# Redesigning a minibinder for a putative fatty acid-binding protein from Anoplura

The target, a putative fatty acid-binding protein from Anoplura: MERYLNKKYRLVESENYDEYLKRTKVRLFFRKLEQIVRQTIKLYEKDGKYVFETYWPMVSVSAVFRPGISFDEQRIDGVHVKSIIEFKDNKMIHTQKVNDEETKFVREYSDKQIKTTITCGNVICHRMYARVYER

The starting minibinder: MEDFEEIKEKLKKLLKKYKSVEVGNQRLYFIFDDDDDPESLAFAAVKLAFFLSDKDGKVSKEDVKEVIELIVKALKALQ

Computed backbone of the complex, before any changes:
Amino acid sequence: MERYLNKKYRLVESENYDEYLKRTKVRLFFRKLEQIVRQTIKLYEKDGKYVFETYWPMVSVSAVFRPGISFDEQRIDGVHVKSIIEFKDNKMIHTQKVNDEETKFVREYSDKQIKTTITCGNVICHRMYARVYER
Amino acid sequence: MEDFEEIKEKLKKLLKKYKSVEVGNQRLYFIFDDDDDPESLAFAAVKLAFFLSDKDGKVSKEDVKEVIELIVKALKALQ
Repeated sequence: MERYLNKKYRLVESENYDEYLKRTKVRLFFRKLEQIVRQTIKLYEKDGKYVFETYWPMVSVSAVFRPGISFDEQRIDGVHVKSIIEFKDNKMIHTQKVNDEETKFVREYSDKQIKTTITCGNVICHRMYARVYER
Repeated sequence: MEDFEEIKEKLKKLLKKYKSVEVGNQRLYFIFDDDDDPESLAFAAVKLAFFLSDKDGKVSKEDVKEVIELIVKALKALQ
């Protein structure tokens, strides 16, 4: 994972994401907004912890974590979830739990792209991010 | 009758009041680049409202009200 730190990747493809949002009961208003706004992600290390940053126009959210240690996280619709993030080779495995439901984000990093698979129940969503070079 | 730039400046002032908003392991902060379409403004305002409402300790009711008003104004620009 070290070679992929401090690099920005912008969302360029999203498949079946609306079904994932419906499955997790995200309200229609927020589902529409998320489909319109462009998302960029970055992962870096600071002060012995990892920081996963998500950028949208005008706003960003960072999440500070240690691999394997549970932390609190807000979903896009403000719902609180318990999250664990782990690394395996070039993959970032991010698990969110709320009530009795688990969502798993498997992010496979490469120099040019991140392939993300989101699984929640029987819903599978694919999102692809392309590397953005800094100015 | 506020235009989009006035709404954006009011939001910037409100965001600068907080500089950033930290809730648990997350931190919200704002980026004022050249992307300022109404949907992006609405999204940013909603995220601010969520973090302000979720913050441990007392939340300024006037700041939450102002964020709601900014969301309404931004949504009017979606027509």

All structures and binding changes here come from computational prediction, and none has been measured.

## Design 1: R27F and D54Q

Together, R27F and D54Q have no predicted effect on binding. Binder Phe27 keeps arginine's backbone hydrogen bond to target Ser62 and adds contact with target Val64. Binder Gln54 trades aspartate's hydrogen bonds to target Gln74 and His80 for one to the backbone of Gly78. Gains and losses may cancel, and the starting design remains the current lead.

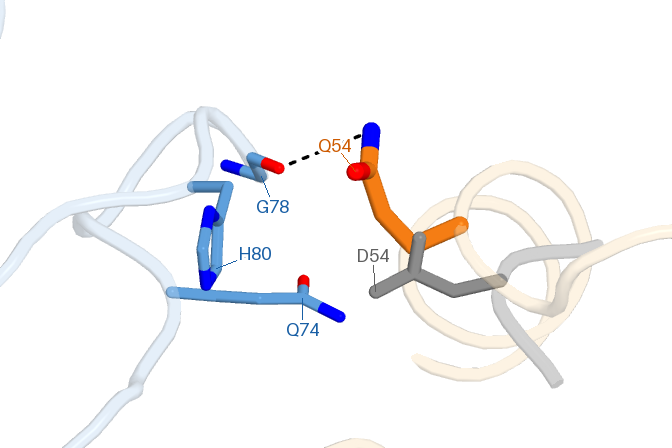
D54Q near target Gln74, Gly78 and His80, with the old side chain gray, the new one orange and target residues blue. These views use one predicted model apiece and draw its polar contacts as dashes; the text goes by what most predictions agree on, which may be fewer bonds.

## Design 2: R27P

The R27P variant's affinity is estimated to be far lower than the current lead's, and the model cannot place it reliably. Binder Arg27 sits in a strand that pairs with the target's backbone at Ser62. Phenylalanine preserved that pairing, but proline lacks an amide hydrogen and distorts strands, so it probably breaks it.

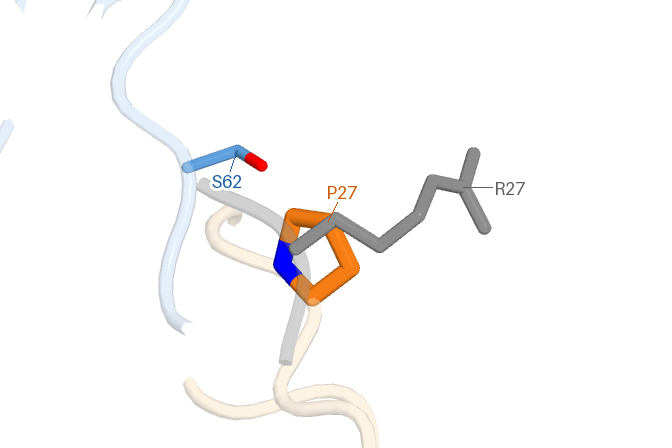
R27P beside target Ser62.

## Design 3: L75E

L75E seems to help predicted binding. In the binder's third helix, both leucine and glutamate touch target Phe29, so the local contacts don't explain the gain. Elsewhere, binder Asn25 picks up hydrogen bonds to target Asp72, and binder Glu39 reaches target Leu33. This variant becomes the current lead.

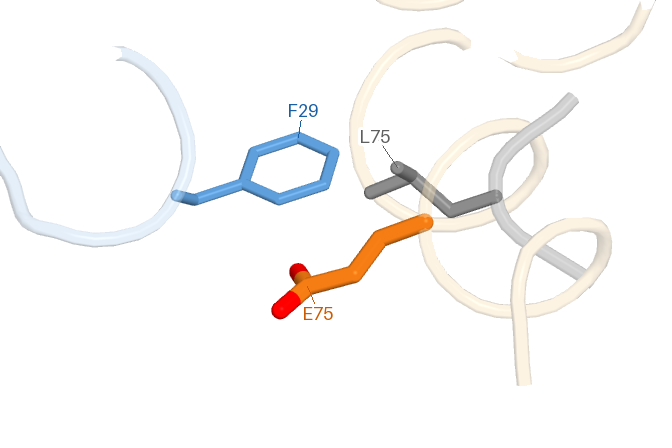
L75E beside target Phe29.

## Design 4: L41K and A44Q

L41K and A44Q sharply weaken predicted binding, leaving no trustworthy model of the complex. In the binder's second helix, Leu41 rests against target Met58 and Ala44 against target Val59. Long polar side chains plausibly fit this greasy patch poorly, though either replacement could be responsible.

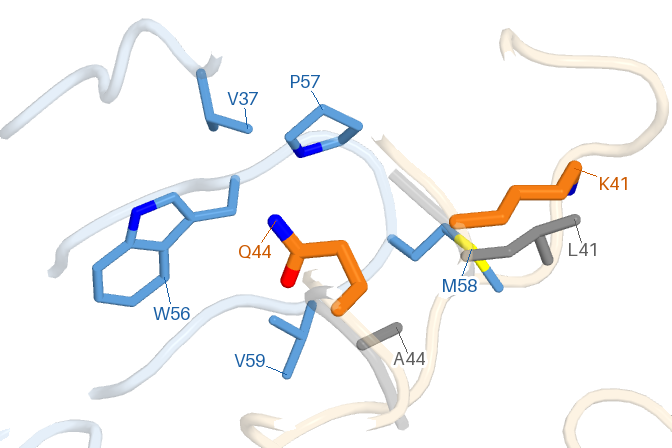
L41K and A44Q near target Trp56, Pro57, Met58 and Val59.

## Design 5: A42Y and F43W

With A42Y and F43W, estimated affinity is lower than the current lead's. Binder Tyr42 meets target Phe29 and Leu33, just as alanine did. Binder Trp43 reaches target Ile76 but loses phenylalanine's contacts with target Phe30 and Val59. Two enlarged neighbors may be more than this part of the interface can accommodate.

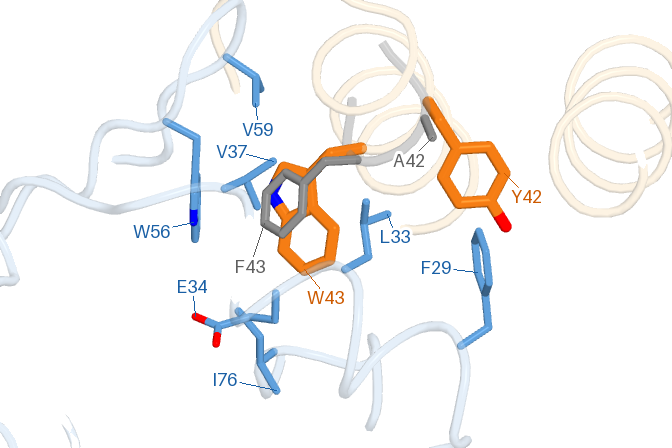
A42Y and F43W near target Phe29, Leu33, Val37 and Trp56.

## Design 6: E39K

E39K seems to hurt binding in the model. Glutamate and lysine at binder position 39 both lie against target Leu33 and Ile36, while binder Ala42 loses touch with target Phe29. The charge reversal may matter, since this target helix carries several arginines and lysines, but no specific charge pair accounts for the result.

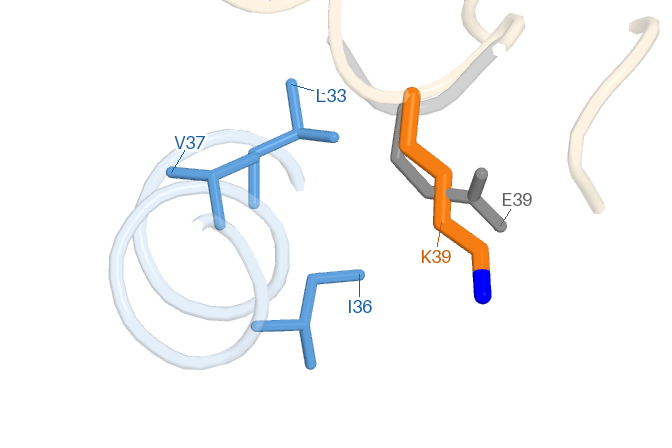
E39K near target Leu33, Ile36 and Val37.

## Design 7: K8E and L41F

K8E and L41F are predicted to weaken binding greatly. Binder position 8, in the first helix, has no lasting target contact before or after, and binder Phe41 still touches target Met58. The ring could be too bulky, or the charge reversal could unsettle the binder's fold; the contacts don't distinguish these possibilities.

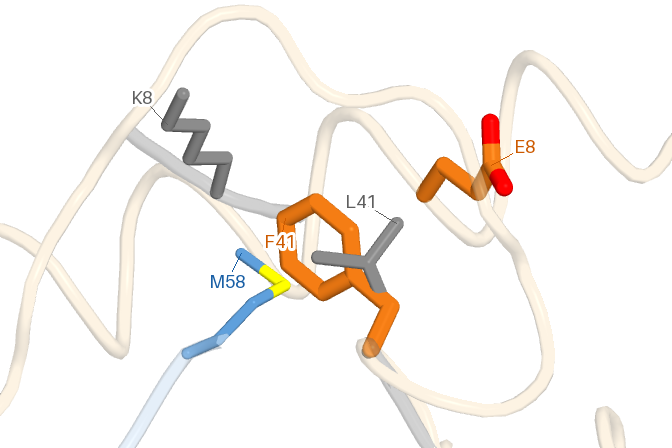
The K8E and L41F variant near target Met58.

## Design 8: L41V

The L41V variant's estimated affinity is close to that of the current lead, which stays in place. Binder Val41 maintains leucine's contact with target Met58. A modest aliphatic side chain appears sufficient here, whereas lysine and phenylalanine each appeared in a poorly performing pair.

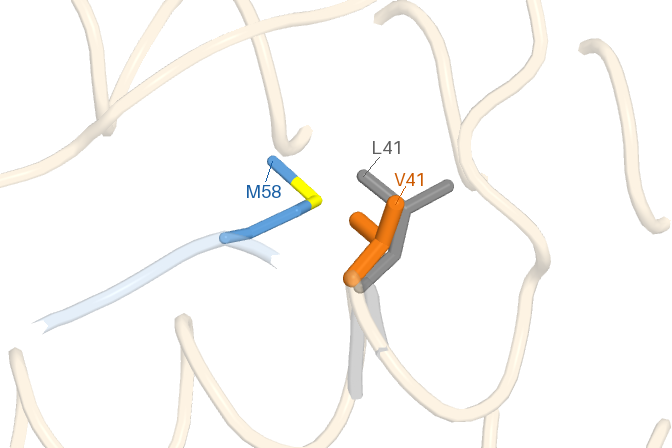
L41V beside target Met58.

## Design 9: N25I and Q26Y

N25I and Q26Y seem very damaging to predicted binding, and the binder's placement becomes uncertain. Binder Asn25, in a loop, hydrogen-bonds to the backbones of target Val64 and Asp72. Binder Gln26 bonds to target Glu73 and the backbone of Gln74. Larger, more hydrophobic side chains probably disrupt this polar network, though their separate effects are unknown.

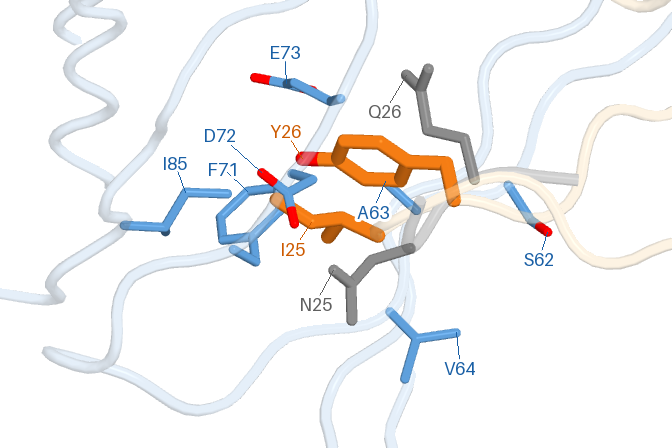
N25I and Q26Y, laid onto the earlier design's pose, near target Val64, Phe71, Asp72 and Glu73.

## Design 10: F51Y

F51Y greatly weakens predicted binding. Binder Phe51, in the second helix, sits against target Val61 and Gln74, and tyrosine keeps both contacts. That leaves the loss unexplained, although a snug site could lack room or a bonding partner for the added hydroxyl.

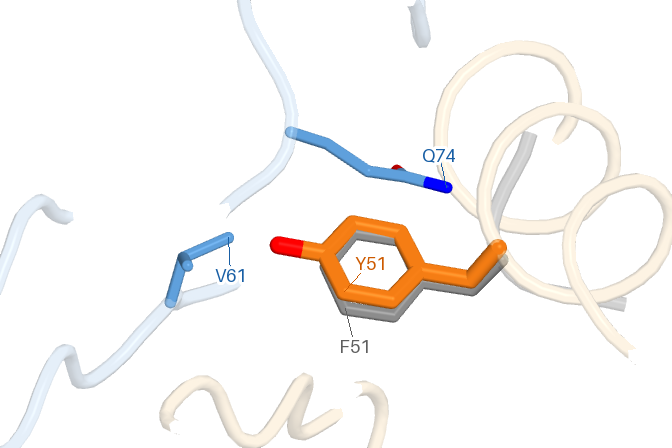
F51Y beside target Val61 and Gln74.

## Design 11: F50A

For F50A, affinity is estimated to fall far below the current lead's. Binder Phe50 spans target Phe30, Asp77 and Gly78, whereas alanine only grazes Gln74, Ile76 and Gly78. Removing the ring probably leaves a gap between the target's helix and the loop facing it.

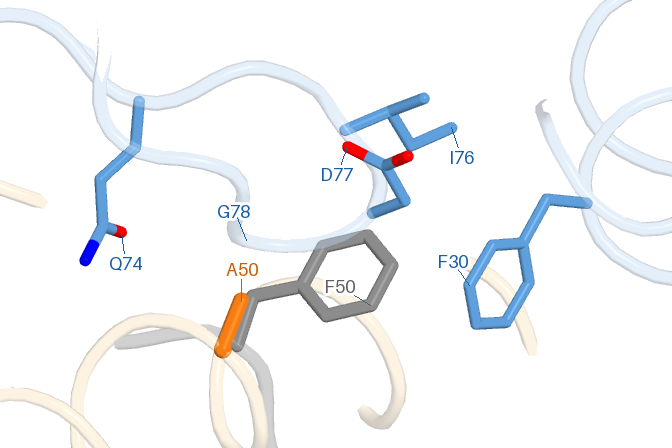
F50A near target Phe30, Gln74, Ile76, Asp77 and Gly78.

## Design 12: L28I and Y29F

L28I and Y29F seem to hurt modelled binding badly. On the binder's strand, Ile28 keeps leucine's contact with target Val59 and adds Val61, while binder Phe29 retains the backbone bond to target Ser60. Further away, binder Phe50 loses contact with target Phe30. These conservative replacements may shift the binder's packing, but the cause is unclear.

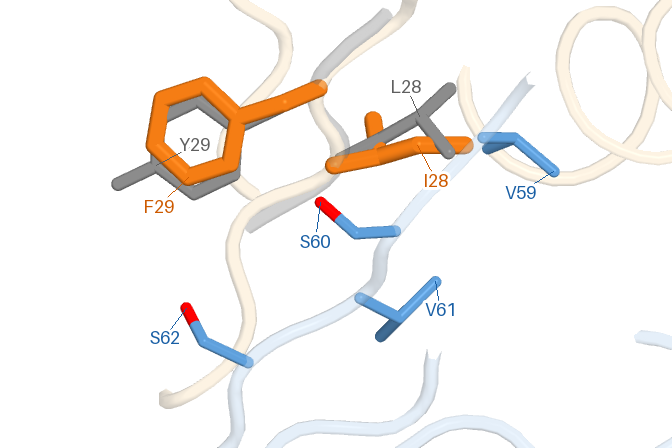
L28I and Y29F along target Val59, Ser60, Val61 and Ser62.

## Design 13: G24N and F51W

G24N and F51W bring a large drop in predicted binding. In the binder's loop, Gly24 only brushed target Asp72; asparagine leans against it and bonds to target His80. Binder Trp51 still meets target Val61 and Gln74, but binder Asn25 and Phe50 each lose a backbone hydrogen bond. Crowding at position 51 would fit the tyrosine result, though losing a flexible glycine could also contribute.

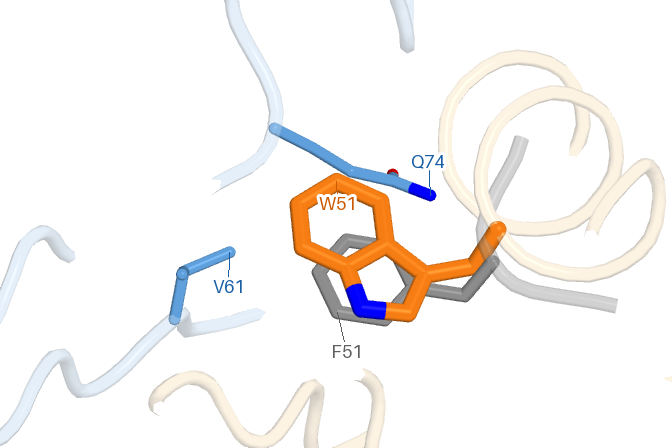
F51W beside target Val61 and Gln74.

## Design 14: L78S

The L78S variant's computed affinity is lower than the current lead's. Binder Leu78, near the end of the third helix, touches target Phe29, and serine makes no persistent contact. Losing hydrophobic cover for that ring is the likely cost.

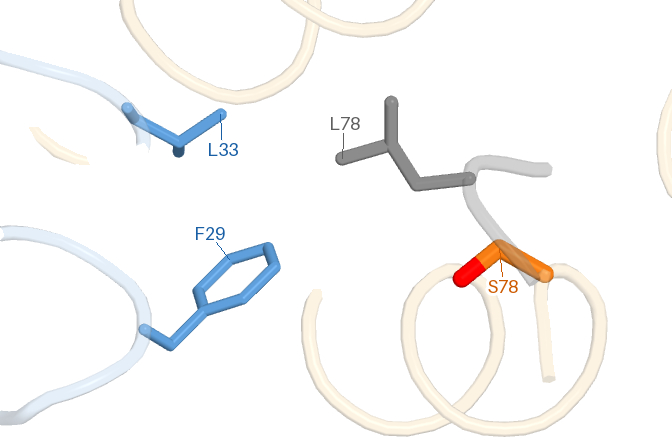
L78S near target Phe29 and Leu33.

## Design 15: D54E

D54E seems to hurt predicted binding. Binder Asp54 hydrogen-bonds to target Gln74 and His80, while the longer glutamate keeps only the His80 bond. Glutamine lost both in Design 1 without a net penalty, but it found another partner and came with R27F. If this position holds an acid, the shorter one appears to fit better.

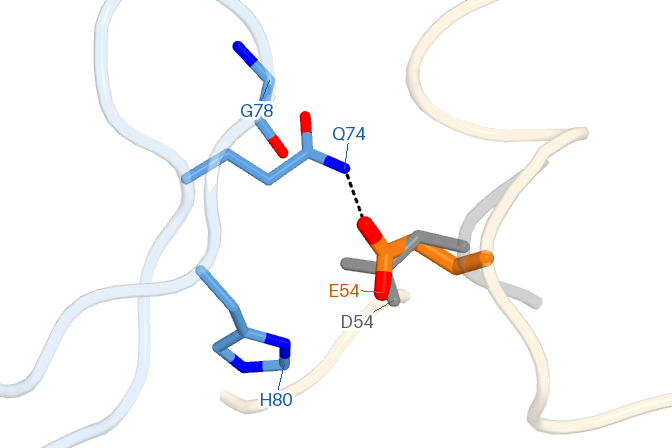
D54E near target Gln74, Gly78 and His80.

## Design 16: D35Y and F43H

D35Y and F43H leave predicted binding essentially unchanged, so neither is kept from this design. Binder Tyr35 reaches target Pro57 from a loop where aspartate had no stable contact. Binder His43 retains most of phenylalanine's neighbors, losing target Val59 but gaining a hydrogen bond to target Glu34. A smaller, polar ring seems compatible with this partly charged site.

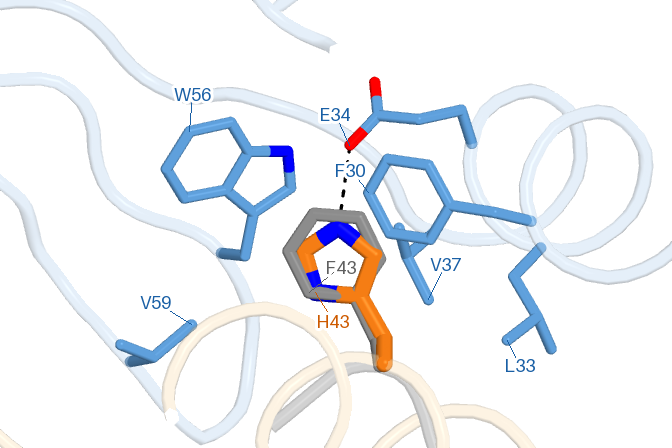
F43H among target Phe30, Leu33, Glu34, Val37, Trp56 and Val59.

## Design 17: Y29K and F43H

With Y29K and F43H, estimated affinity is higher than the current lead's. Binder Lys29 preserves the backbone bond to target Ser60, and binder His43 again bonds to target Glu34. Binder Ala44 also gains contact with target Met58, and binder Lys47 with target Phe30. Neither replacement is tested alone, so the credit belongs to the pair. Both join L75E in the current lead.

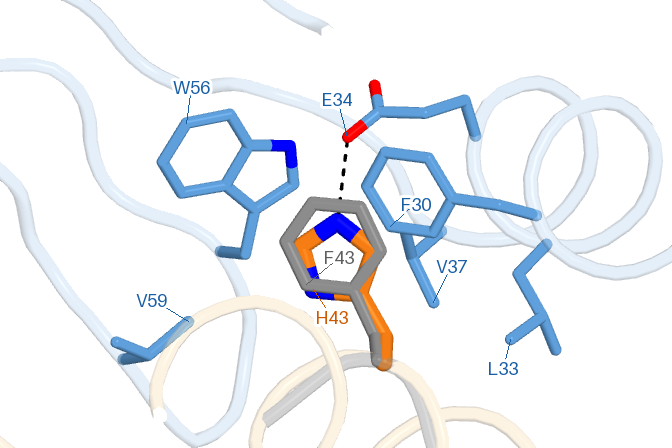
F43H surrounded by target Phe30, Leu33, Glu34, Val37, Trp56 and Val59.

## Design 18: F50Y and F51Q

F50Y and F51Q seem to hurt predicted binding severely. Binder Tyr50 still touches target Phe30 and Asp77 but loses contact with Gly78 and the backbone bond to Gln74. Binder Gln51 bonds to target Gln74 but gives up the contact with Val61. The new hydrogen bond apparently cannot repay the lost packing.

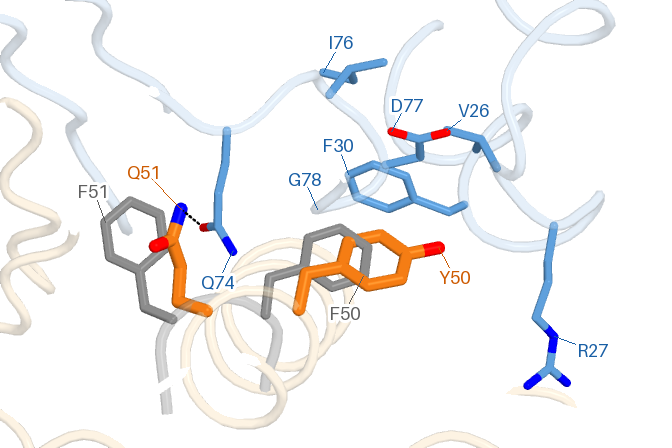
F50Y and F51Q near target Phe30, Gln74, Asp77 and Gly78.

## What this target wants

The best overall is Design 17, which carries Y29K, F43H and L75E and is predicted to bind far better than the starting design.

Its sequence: MEDFEEIKEKLKKLLKKYKSVEVGNQRLKFIFDDDDDPESLAHAAVKLAFFLSDKDGKVSKEDVKEVIELIVKAEKALQ

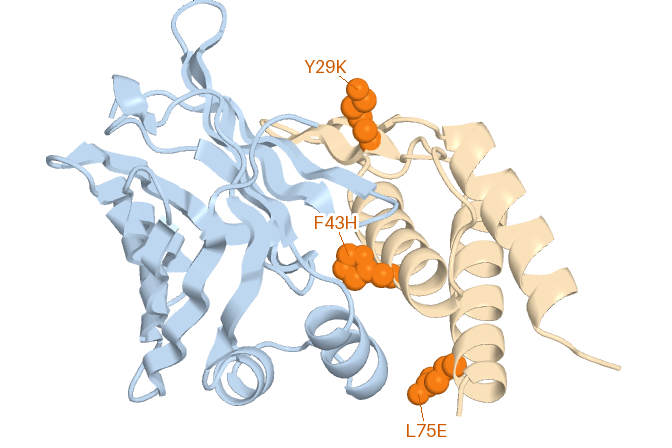
The final complex, with the target pale blue, the binder pale orange and side chains that differ from the start as orange spheres.

The predictions favor a binder whose residues 25 to 31 pair, backbone to backbone, with target Met58, Ser60, Ser62 and Val64. Keep binder Asn25, Gln26 and Leu28, and avoid proline at 27.

On the binder's second helix, they favor phenylalanine at both 50 and 51, facing target Phe30 and Val61 respectively. Removing the ring at 50 is costly, as is adding a hydroxyl at 51. Leucine or valine suits binder position 41, beside target Met58, and the alanines at 42 and 44 are safest left small. Histidine at 43 can bond to target Glu34 and fares best alongside lysine at 29. Glutamate is preferred over lysine at 39, and aspartate over glutamate at 54.

Around target Phe29, the predictions favor leucine at binder position 78 and glutamate at 75. Throughout, be wary of extra bulk, since a larger side chain can keep the same neighbors and still lower predicted binding.